# A minibinder for a DUF4154 domain-containing protein

Our target is a DUF4154 domain-containing protein from Crocinitomicaceae.

Target sequence: MDPEVTQMKDTRSPVKAMYLYNFATLIDWPSEYRKGNFVIGVYGNKEGVYDNLKSKFEGKDIGSQEIVVKNYTSASQISKAHILYVTPRSSAQVGSLNSQFKGKSTLIVSEKSGHLSKGAAINFVVKGTSQKFEINKGNAKKHKLVIADRLLKLASNVVE

Starting binder: NEAEKVLEVLILQRQAADEKDKKEQEKLIDKLREALKAVDFPSDARFGFYDKNGKVVKSFPIN

The two are predicted to dock like this:
């Protein structure tokens, strides 16, 4: 019996998890990333985005690949990830993670103002009252990631 | 397929969050609630809209 009265759930996390899933379906990875599982990593603390990815999207297919959701608390834990969502609490690490993944095809998704310039390919933002995202196309290209036009059109901002 | 259902939720969420007319916003929220059921969201989840500081300015239960 739980005595808690009313607790407002994080309402942003479901939307971000849905976006991360759609990034997985609307971005093309190079051929060496098309075997095995499709790995969506959460770098930092476990939180609502991780929980929503795990409960709603783990086990679903991206083409022939099954989604696996992982939480990482250090960069050395990451062997191969298609998407790496860096939590706001860990946002200071975006630059070093970008350097570590040079020459690899990991989509780095951040959530802090200015982090497209720190190497993230996608950065979550709030515009008005809506959860949105912005894209750095140049950073995606450096990692050999091809972004579908539909995703570019959904972005609140696209930097070349 | 599941990707298209999720995309519909994301589009409706954006439209509802940006709608200034209260009657039209409530219609969009009703559509969003229906779309969320198709994605099989947990019954205890709430959906909300926030200002730039992350403060919830409106929220609703999915069911």
């Amino acid at each position: 019996m739980d005595p808690e009265v009313t607790q407002m759930k994080d309402t942003r996390s479901p939307v971000k998890a849905m976006y991360l899933y759609n990034f997985a379906t609307l971005i093309d990875w190079p051929s060496e990333y098309r075997k095995g599982n499709f790995v969506i990593g959460v770098y930092g603390n476990k939180e609502g985005v991780y929980d929503n990815l795990k409960s709603k999207f783990e086990g679903k297919d991206i083409g022939s690949q099954e989604i696996v959701v992982k939480n990482y608390t250090s960069a050395s834990q990451i062997s191969k990830a298609h998407i790496l969502y860096v939590t706001p609490r860990s946002s200071a690490q975006v630059g070093s993670l970008n350097s570590q993944f040079k020459g690899k095809s990991t989509l780095i998704v951040s959530e802090k103002s200015g982090h497209l310039s720190k190497g993230a390919a996608i950065n979550f933002v709030v515009k008005g009252t809506s959860q949105k995202f912005e894209i750095n196309k140049g950073n995606a290209k450096k990692h050999k990631l091809v972004i579908a036009d539909r995703l570019l059109k959904l972005a609140s901002n696209v930097v070349e | 397929n599941e990707a298209e259902k999720v995309l519909e939720v994301l589009i409706l969420q954006r439209q509802a969050a940006d709608e200034k007319d209260k009657k039209e916003q409530e219609k969009l929220i009703d559509k969003l609630r229906e779309a969320l059921k198709a994605v099989d969201f947990p019954s205890d989840a709430r959906f909300g809209f926030y200002d730039k500081n992350g403060k919830v300015v409106k929220s609703f239960p999915i069911n």

None of these binders has been made or tested, so every structure and every effect on binding is computed.

## The binder's loops and first strand

We change the binder's lysine 52 to glutamate, and predicted binding is far worse than for our reference, the starting design. This loop lysine only grazes the target's Val126 and Gly128, which hardly explains why the mutant has no reliable bound structure.

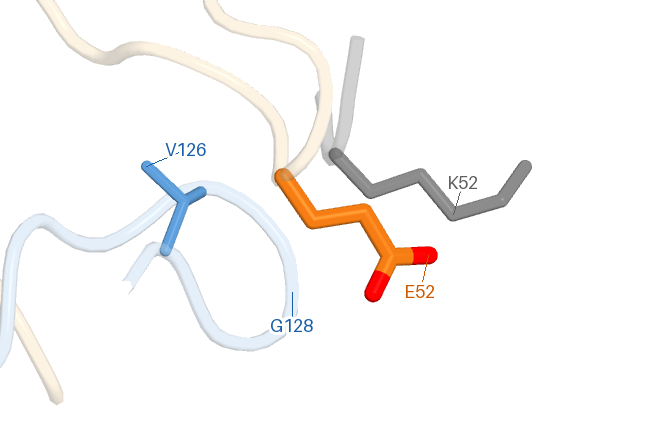
Lysine 52 to glutamate, overlaid on the reference pose near Val126 and Gly128, with the old side chain gray, the new one orange and target residues blue. Dashes in these pictures mark polar contacts in a single prediction; the text goes by what most predictions agree on, which may be fewer bonds.

The short version for valine 56 to leucine: predicted binding is much weaker. Val56, also in a binder loop, rests against the target's Met8. With the longer leucine, the binder cannot be placed with confidence.

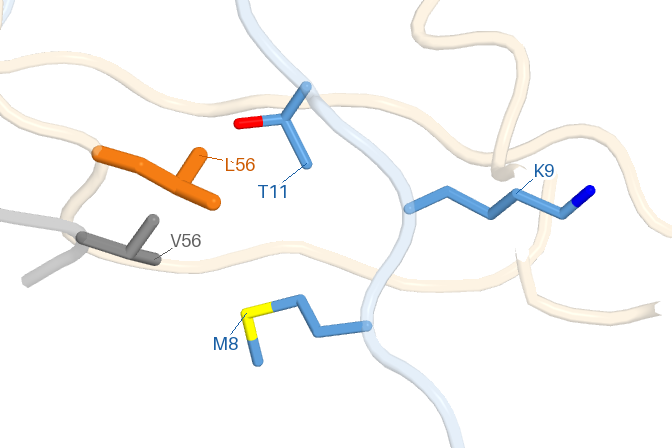
Valine 56 to leucine, overlaid on the reference pose near target Met8, Lys9 and Thr11.

With valine 56 to alanine, the predicted interface is much poorer than the reference's. Again we get no dependable complex. Since a larger and a smaller side chain both fail, valine's size or branched shape may matter here.

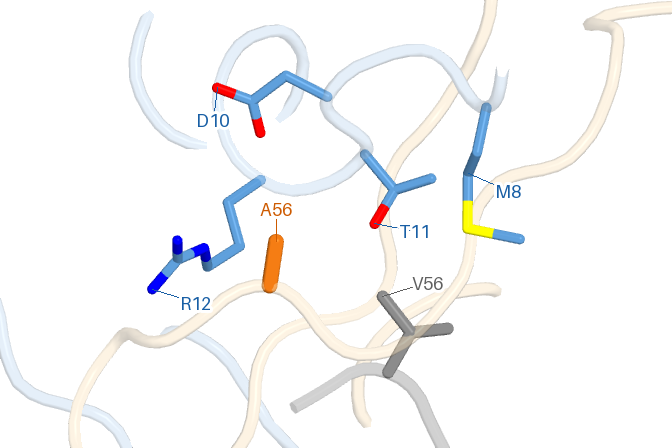
Valine 56 to alanine, overlaid on the reference pose near target Met8, Asp10, Thr11 and Arg12.

A mutant combining glutamate 2 to isoleucine and tyrosine 50 to methionine ranks far below the reference for predicted binding. Glu2, in the binder's first helix, lies against target Tyr21 and Lys60. Tyr50, in its first strand, packs against and hydrogen-bonds to target Thr11 and Arg12, and pairs backbones with Thr129. The mutant's position is uncertain, and we cannot separate the two effects.

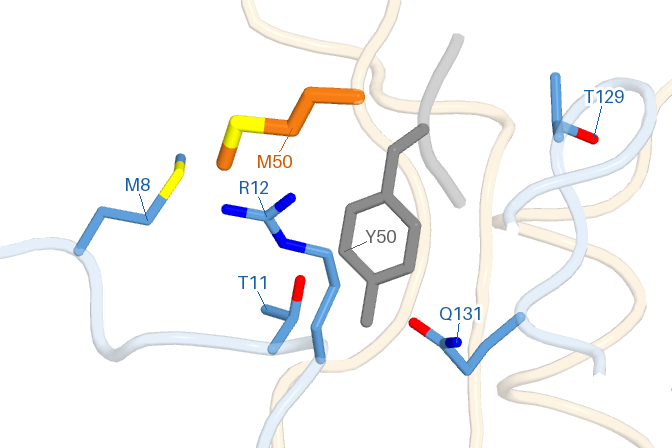
Tyrosine 50 to methionine, overlaid on the reference pose near target Met8, Thr11, Arg12, Thr129 and Gln131.

## Around the target's Met18 and Tyr19

Under glutamate 2 to lysine plus leucine 10 to glycine, predicted binding is far worse. The binder's Leu10, in the first helix, covers target Met18, Tyr19 and Asn22. Glycine removes that side chain and tends to loosen helices, while Lys2 brings positive charge toward target Lys60. Either could explain why no convincing complex emerges.

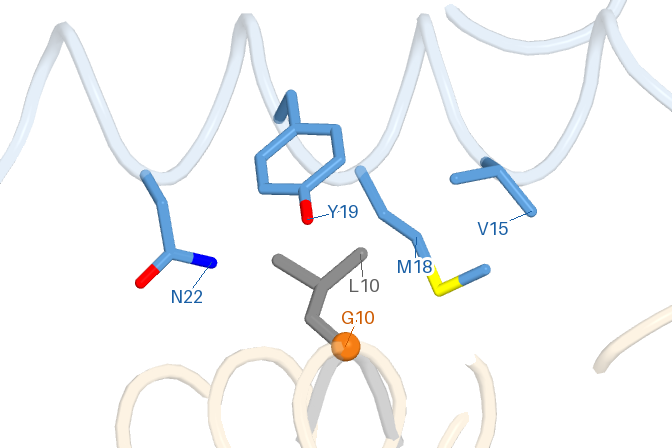
Leucine 10 to glycine, overlaid on the reference pose near target Val15, Met18, Tyr19 and Asn22.

For phenylalanine 47 to leucine, the verdict is a large drop in predicted binding. Phe47 reaches from the binder's first strand to target Val15 and Met18. The mutant has no trustworthy placement, perhaps because leucine fills less of this hydrophobic patch.

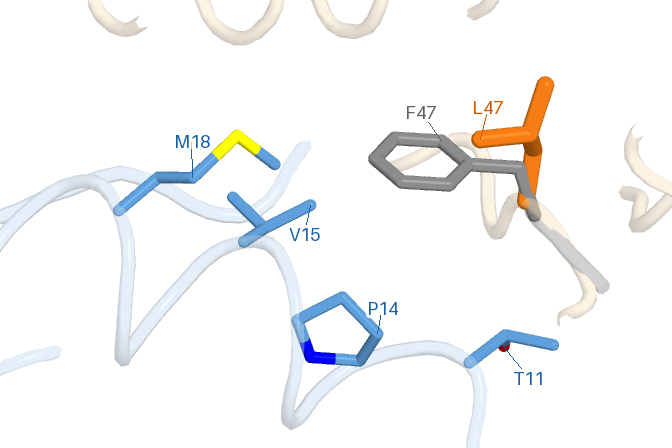
Phenylalanine 47 to leucine, overlaid on the reference pose near target Thr11, Pro14, Val15 and Met18.

With arginine 14 to glutamine, the predicted interface is far better than the reference's. Arg14, in the binder's first helix, lies against target Lys132 and hydrogen-bonds to the backbone of Leu154. Gln14 packs against both and hydrogen-bonds to Tyr19 instead. The binder's Val6 and Leu7 gain contact with target Asn22, and Leu7 with Leu26, although Phe41 leaves target Lys56. A shorter, neutral side chain beside a lysine plausibly lets the helix settle in. This mutant becomes our reference.

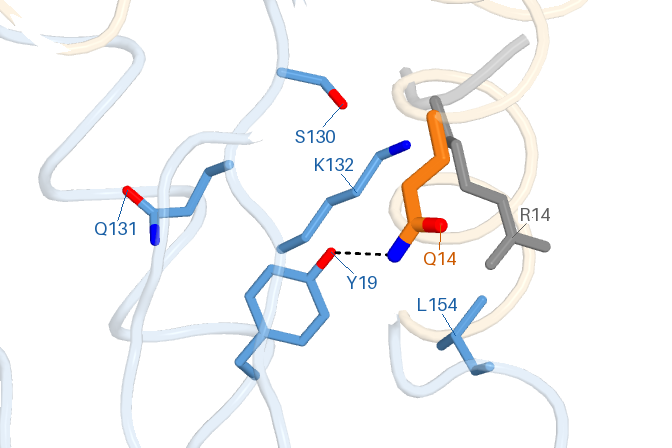
Arginine 14 to glutamine, with target Tyr19, Ser130, Gln131, Lys132 and Leu154.

Against that reference, leucine 10 to phenylalanine ranks far lower for predicted binding. The ring still meets target Tyr19 and Asn22 but loses Met18. The binder's Leu7 stops packing against target Asn22 and Leu26, and Gln14 against Leu154. Despite a new hydrogen bond from binder Gly48 to target Thr11, the rigid ring seems to unseat the helix.

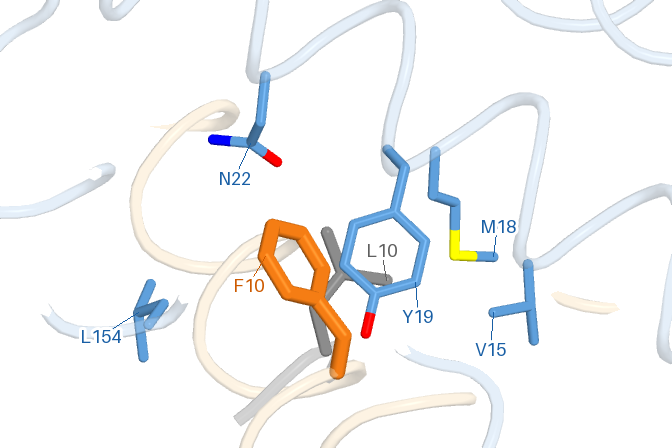
Leucine 10 to phenylalanine, with target Val15, Met18, Tyr19, Asn22 and Leu154.

Under valine 9 to leucine, predicted binding is far worse. Both side chains reach target Met18 from the first helix. But the binder's Val6 loses target Phe57, and its Gln13 loses hydrogen bonds to target Tyr19 and the Gln131 backbone. The extra length probably nudges the helix out of place.

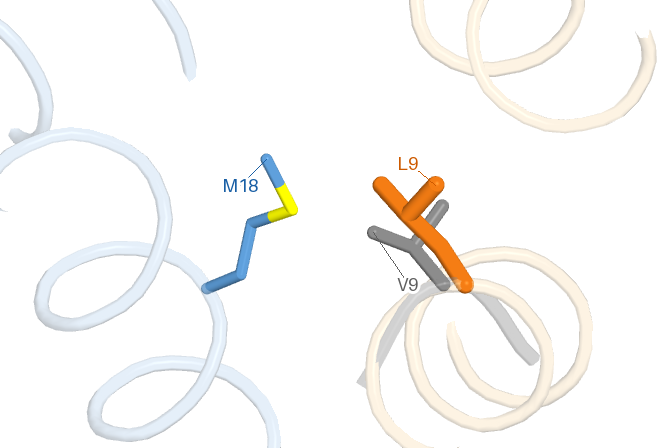
Valine 9 to leucine, with target Met18.

In short, valine 9 to lysine is predicted to bind much more weakly. It puts a long, charged side chain where valine meets the target's hydrophobic Met18, and no reliable complex results. Together with leucine, this suggests there is room only for something compact.

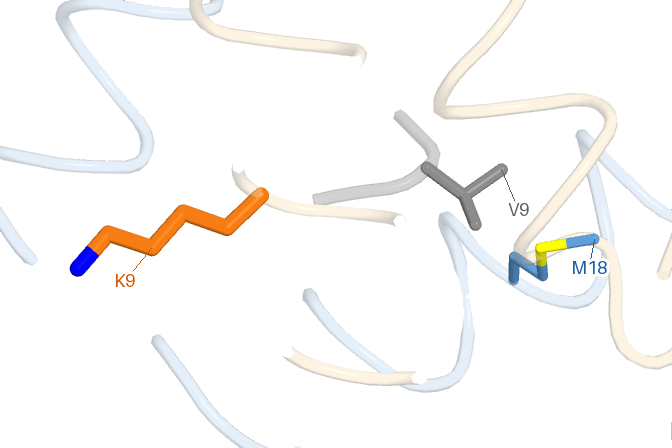
Valine 9 to lysine, overlaid on the reference pose near target Met18.

## The loops flanking the first strand

With alanine 45 to glutamate and lysine 52 to glutamate together, the predicted interface is better than the reference's. In the binder's loop, Ala45 touches target Gln7, whereas Glu45 forms a salt bridge with Lys9. Position 52 stays against target Val126. The binder's Ile11 gains target Leu154 and Gly48 hydrogen-bonds to Thr11, while Tyr50 loses its backbone pairing with Thr129.

The salt bridge is a tempting explanation, but Glu45 is never tried alone, and Glu52 alone fares badly in the starting design, a different background. We carry both forward in the new reference.

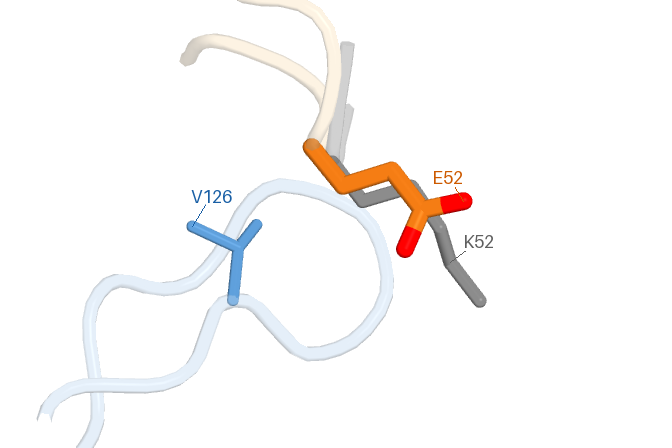
Lysine 52 to glutamate, with target Val126.

## The helix beside the target's Asn22

Compared with this reference, leucine 7 to proline plus leucine 10 to phenylalanine ranks far lower for predicted binding. The binder's Leu7 packs against target Asn22 and Leu26, with a backbone hydrogen bond to Asn22; Pro7 merely brushes Asn22 and Leu154. Phe10 keeps leucine's partners, and some contacts appear elsewhere, but the helix's start loses several, including the salt bridge from Glu4 to target Arg150. Proline can distort a helix, yet Phe10 already fares badly alone, so either may be responsible.

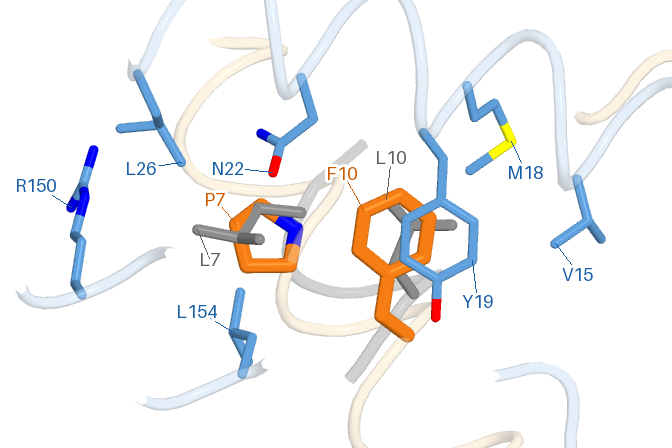
Leucine 7 to proline and leucine 10 to phenylalanine, with target Val15, Met18, Tyr19, Asn22, Leu26, Arg150 and Leu154.

Under leucine 10 to methionine, predicted binding is essentially unaffected. Met10 keeps target Met18 and Tyr19 and trades Asn22 for Val15. A flexible hydrophobic chain apparently adapts better than a ring does. We keep leucine.

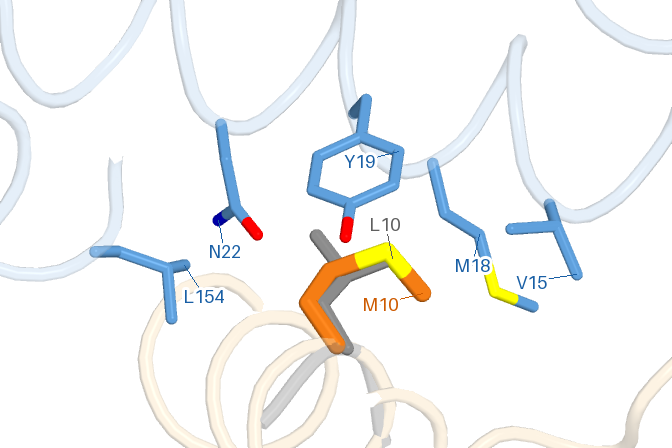
Leucine 10 to methionine, with target Val15, Met18, Tyr19, Asn22 and Leu154.

## The first strand and the start of the helix

The short version for tyrosine 50 to tryptophan: no real change in predicted binding. Tyr50 now lies along target Met8, Thr11 and Arg12. Trp50 spreads over Met8, Lys9, Asp10 and Arg12 and, like tyrosine, hydrogen-bonds to Thr11. This loop seems to accept either aromatic side chain, and tyrosine stays.

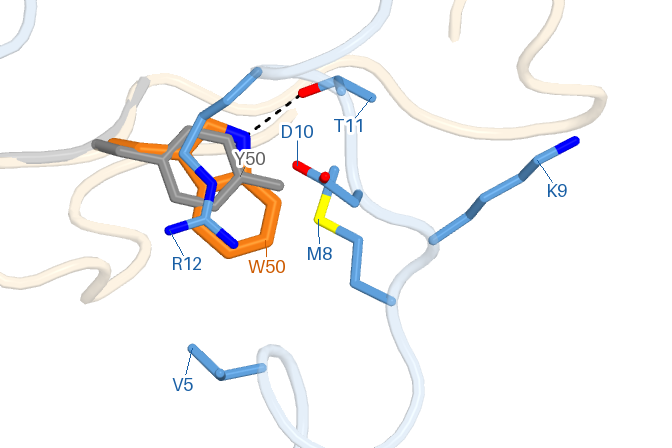
Tyrosine 50 to tryptophan, with target Val5, Met8, Lys9, Asp10, Thr11 and Arg12.

With leucine 7 to methionine, the predicted interface about equals the reference's. Met7 still touches target Asn22, but gives up the hydrogen bond and exchanges Leu26 for Arg150 and Leu154. The binder's Glu2 loses its salt bridge to target Lys60 and gains Tyr21. Gains and losses appear to cancel, so the reference stands.

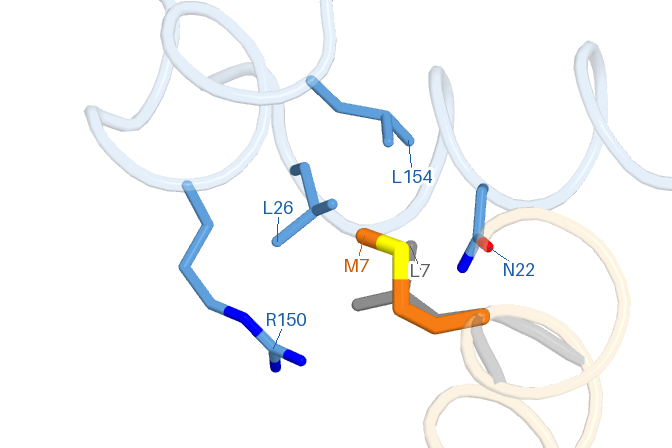
Leucine 7 to methionine, with target Asn22, Leu26, Arg150 and Leu154.

The mutant with leucine 10 to tyrosine and tyrosine 50 to valine ranks far below the reference for predicted binding. It puts a ring against the target's Met18 and Tyr19 and removes one from beside Thr11 and Arg12. No confident complex emerges, and either change could be the cause.

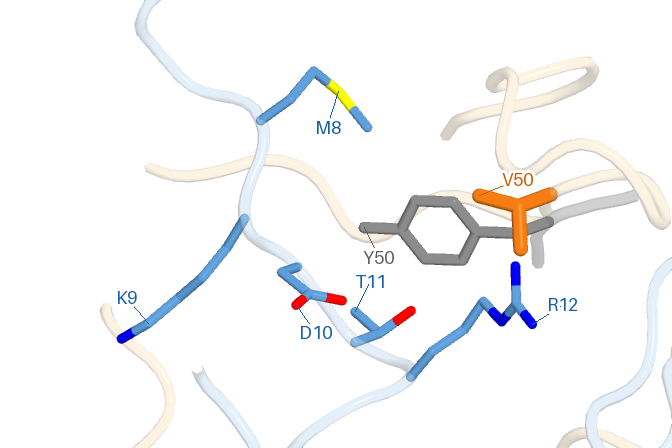
Tyrosine 50 to valine, overlaid on the reference pose near target Met8, Lys9, Asp10, Thr11 and Arg12.

Under phenylalanine 49 to methionine, predicted binding is worse. Phe49, in the binder's first strand, only skims target Thr129, while Met49 packs against it. The binder's Gln14 and Tyr50 even gain hydrogen bonds to the target backbone. The contacts do not explain the decline, and we keep phenylalanine.

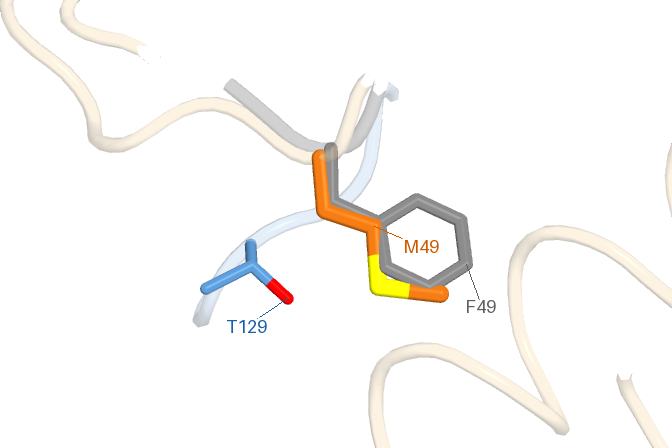
Phenylalanine 49 to methionine, with target Thr129.

For glutamate 2 to methionine, the verdict is little change in predicted binding. The binder's Glu2 forms a salt bridge with target Lys60, whereas Met2 packs against Lys60 and Tyr21. Packing may compensate for the lost charge pair. The reference stays.

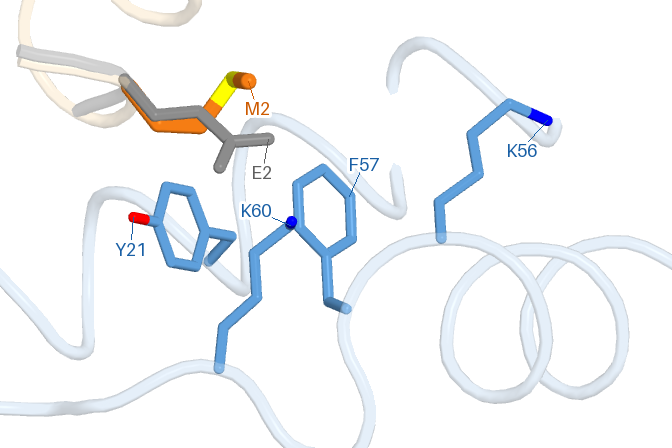
Glutamate 2 to methionine, with target Tyr21, Lys56, Phe57 and Lys60.

## What the target asks of a binder

Our best design carries arginine 14 to glutamine, alanine 45 to glutamate and lysine 52 to glutamate. It has a confidently modelled interface and far better predicted binding than the start.

Final binder: NEAEKVLEVLILQQQAADEKDKKEQEKLIDKLREALKAVDFPSDERFGFYDENGKVVKSFPIN

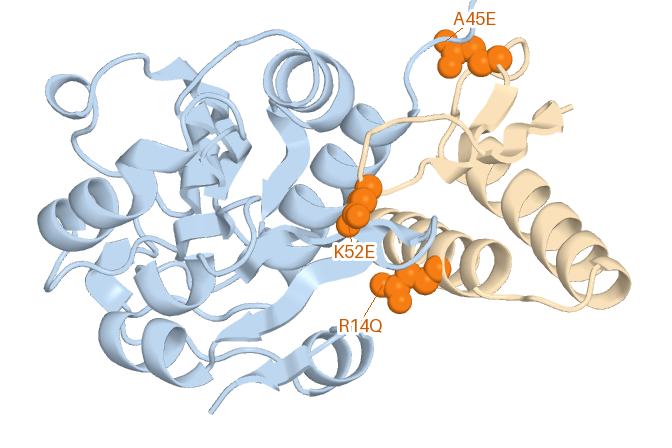
The final complex, with the target pale blue, the binder pale orange and side chains that differ from the start as orange spheres.

The predictions favor a closely seated helix over the target's Met18, Tyr19 and Asn22. On the binder, that means compact Val9, and leucine or methionine at positions 7 and 10. Further along, they favor neutral glutamine over arginine at 14, joining Gln13 in hydrogen bonds to target Tyr19. From the binder's strand, they favor phenylalanine at 47 and 49, and tyrosine or tryptophan at 50, beside target Thr11 and Arg12.

Around this core, the binder's Glu2, Glu4, Asp18 and Glu45 pair with the target's Lys60, Arg150, Lys132 and Lys9, although methionine serves about as well at position 2. Glu45 and Glu52 are supported only as a pair.

The predictions argue against longer side chains at binder position 9, a ring at 10, leucine at 47 and, at least in the starting design, resizing Val56. Proline or glycine in the first helix is also suspect, though each appears only alongside another mutation.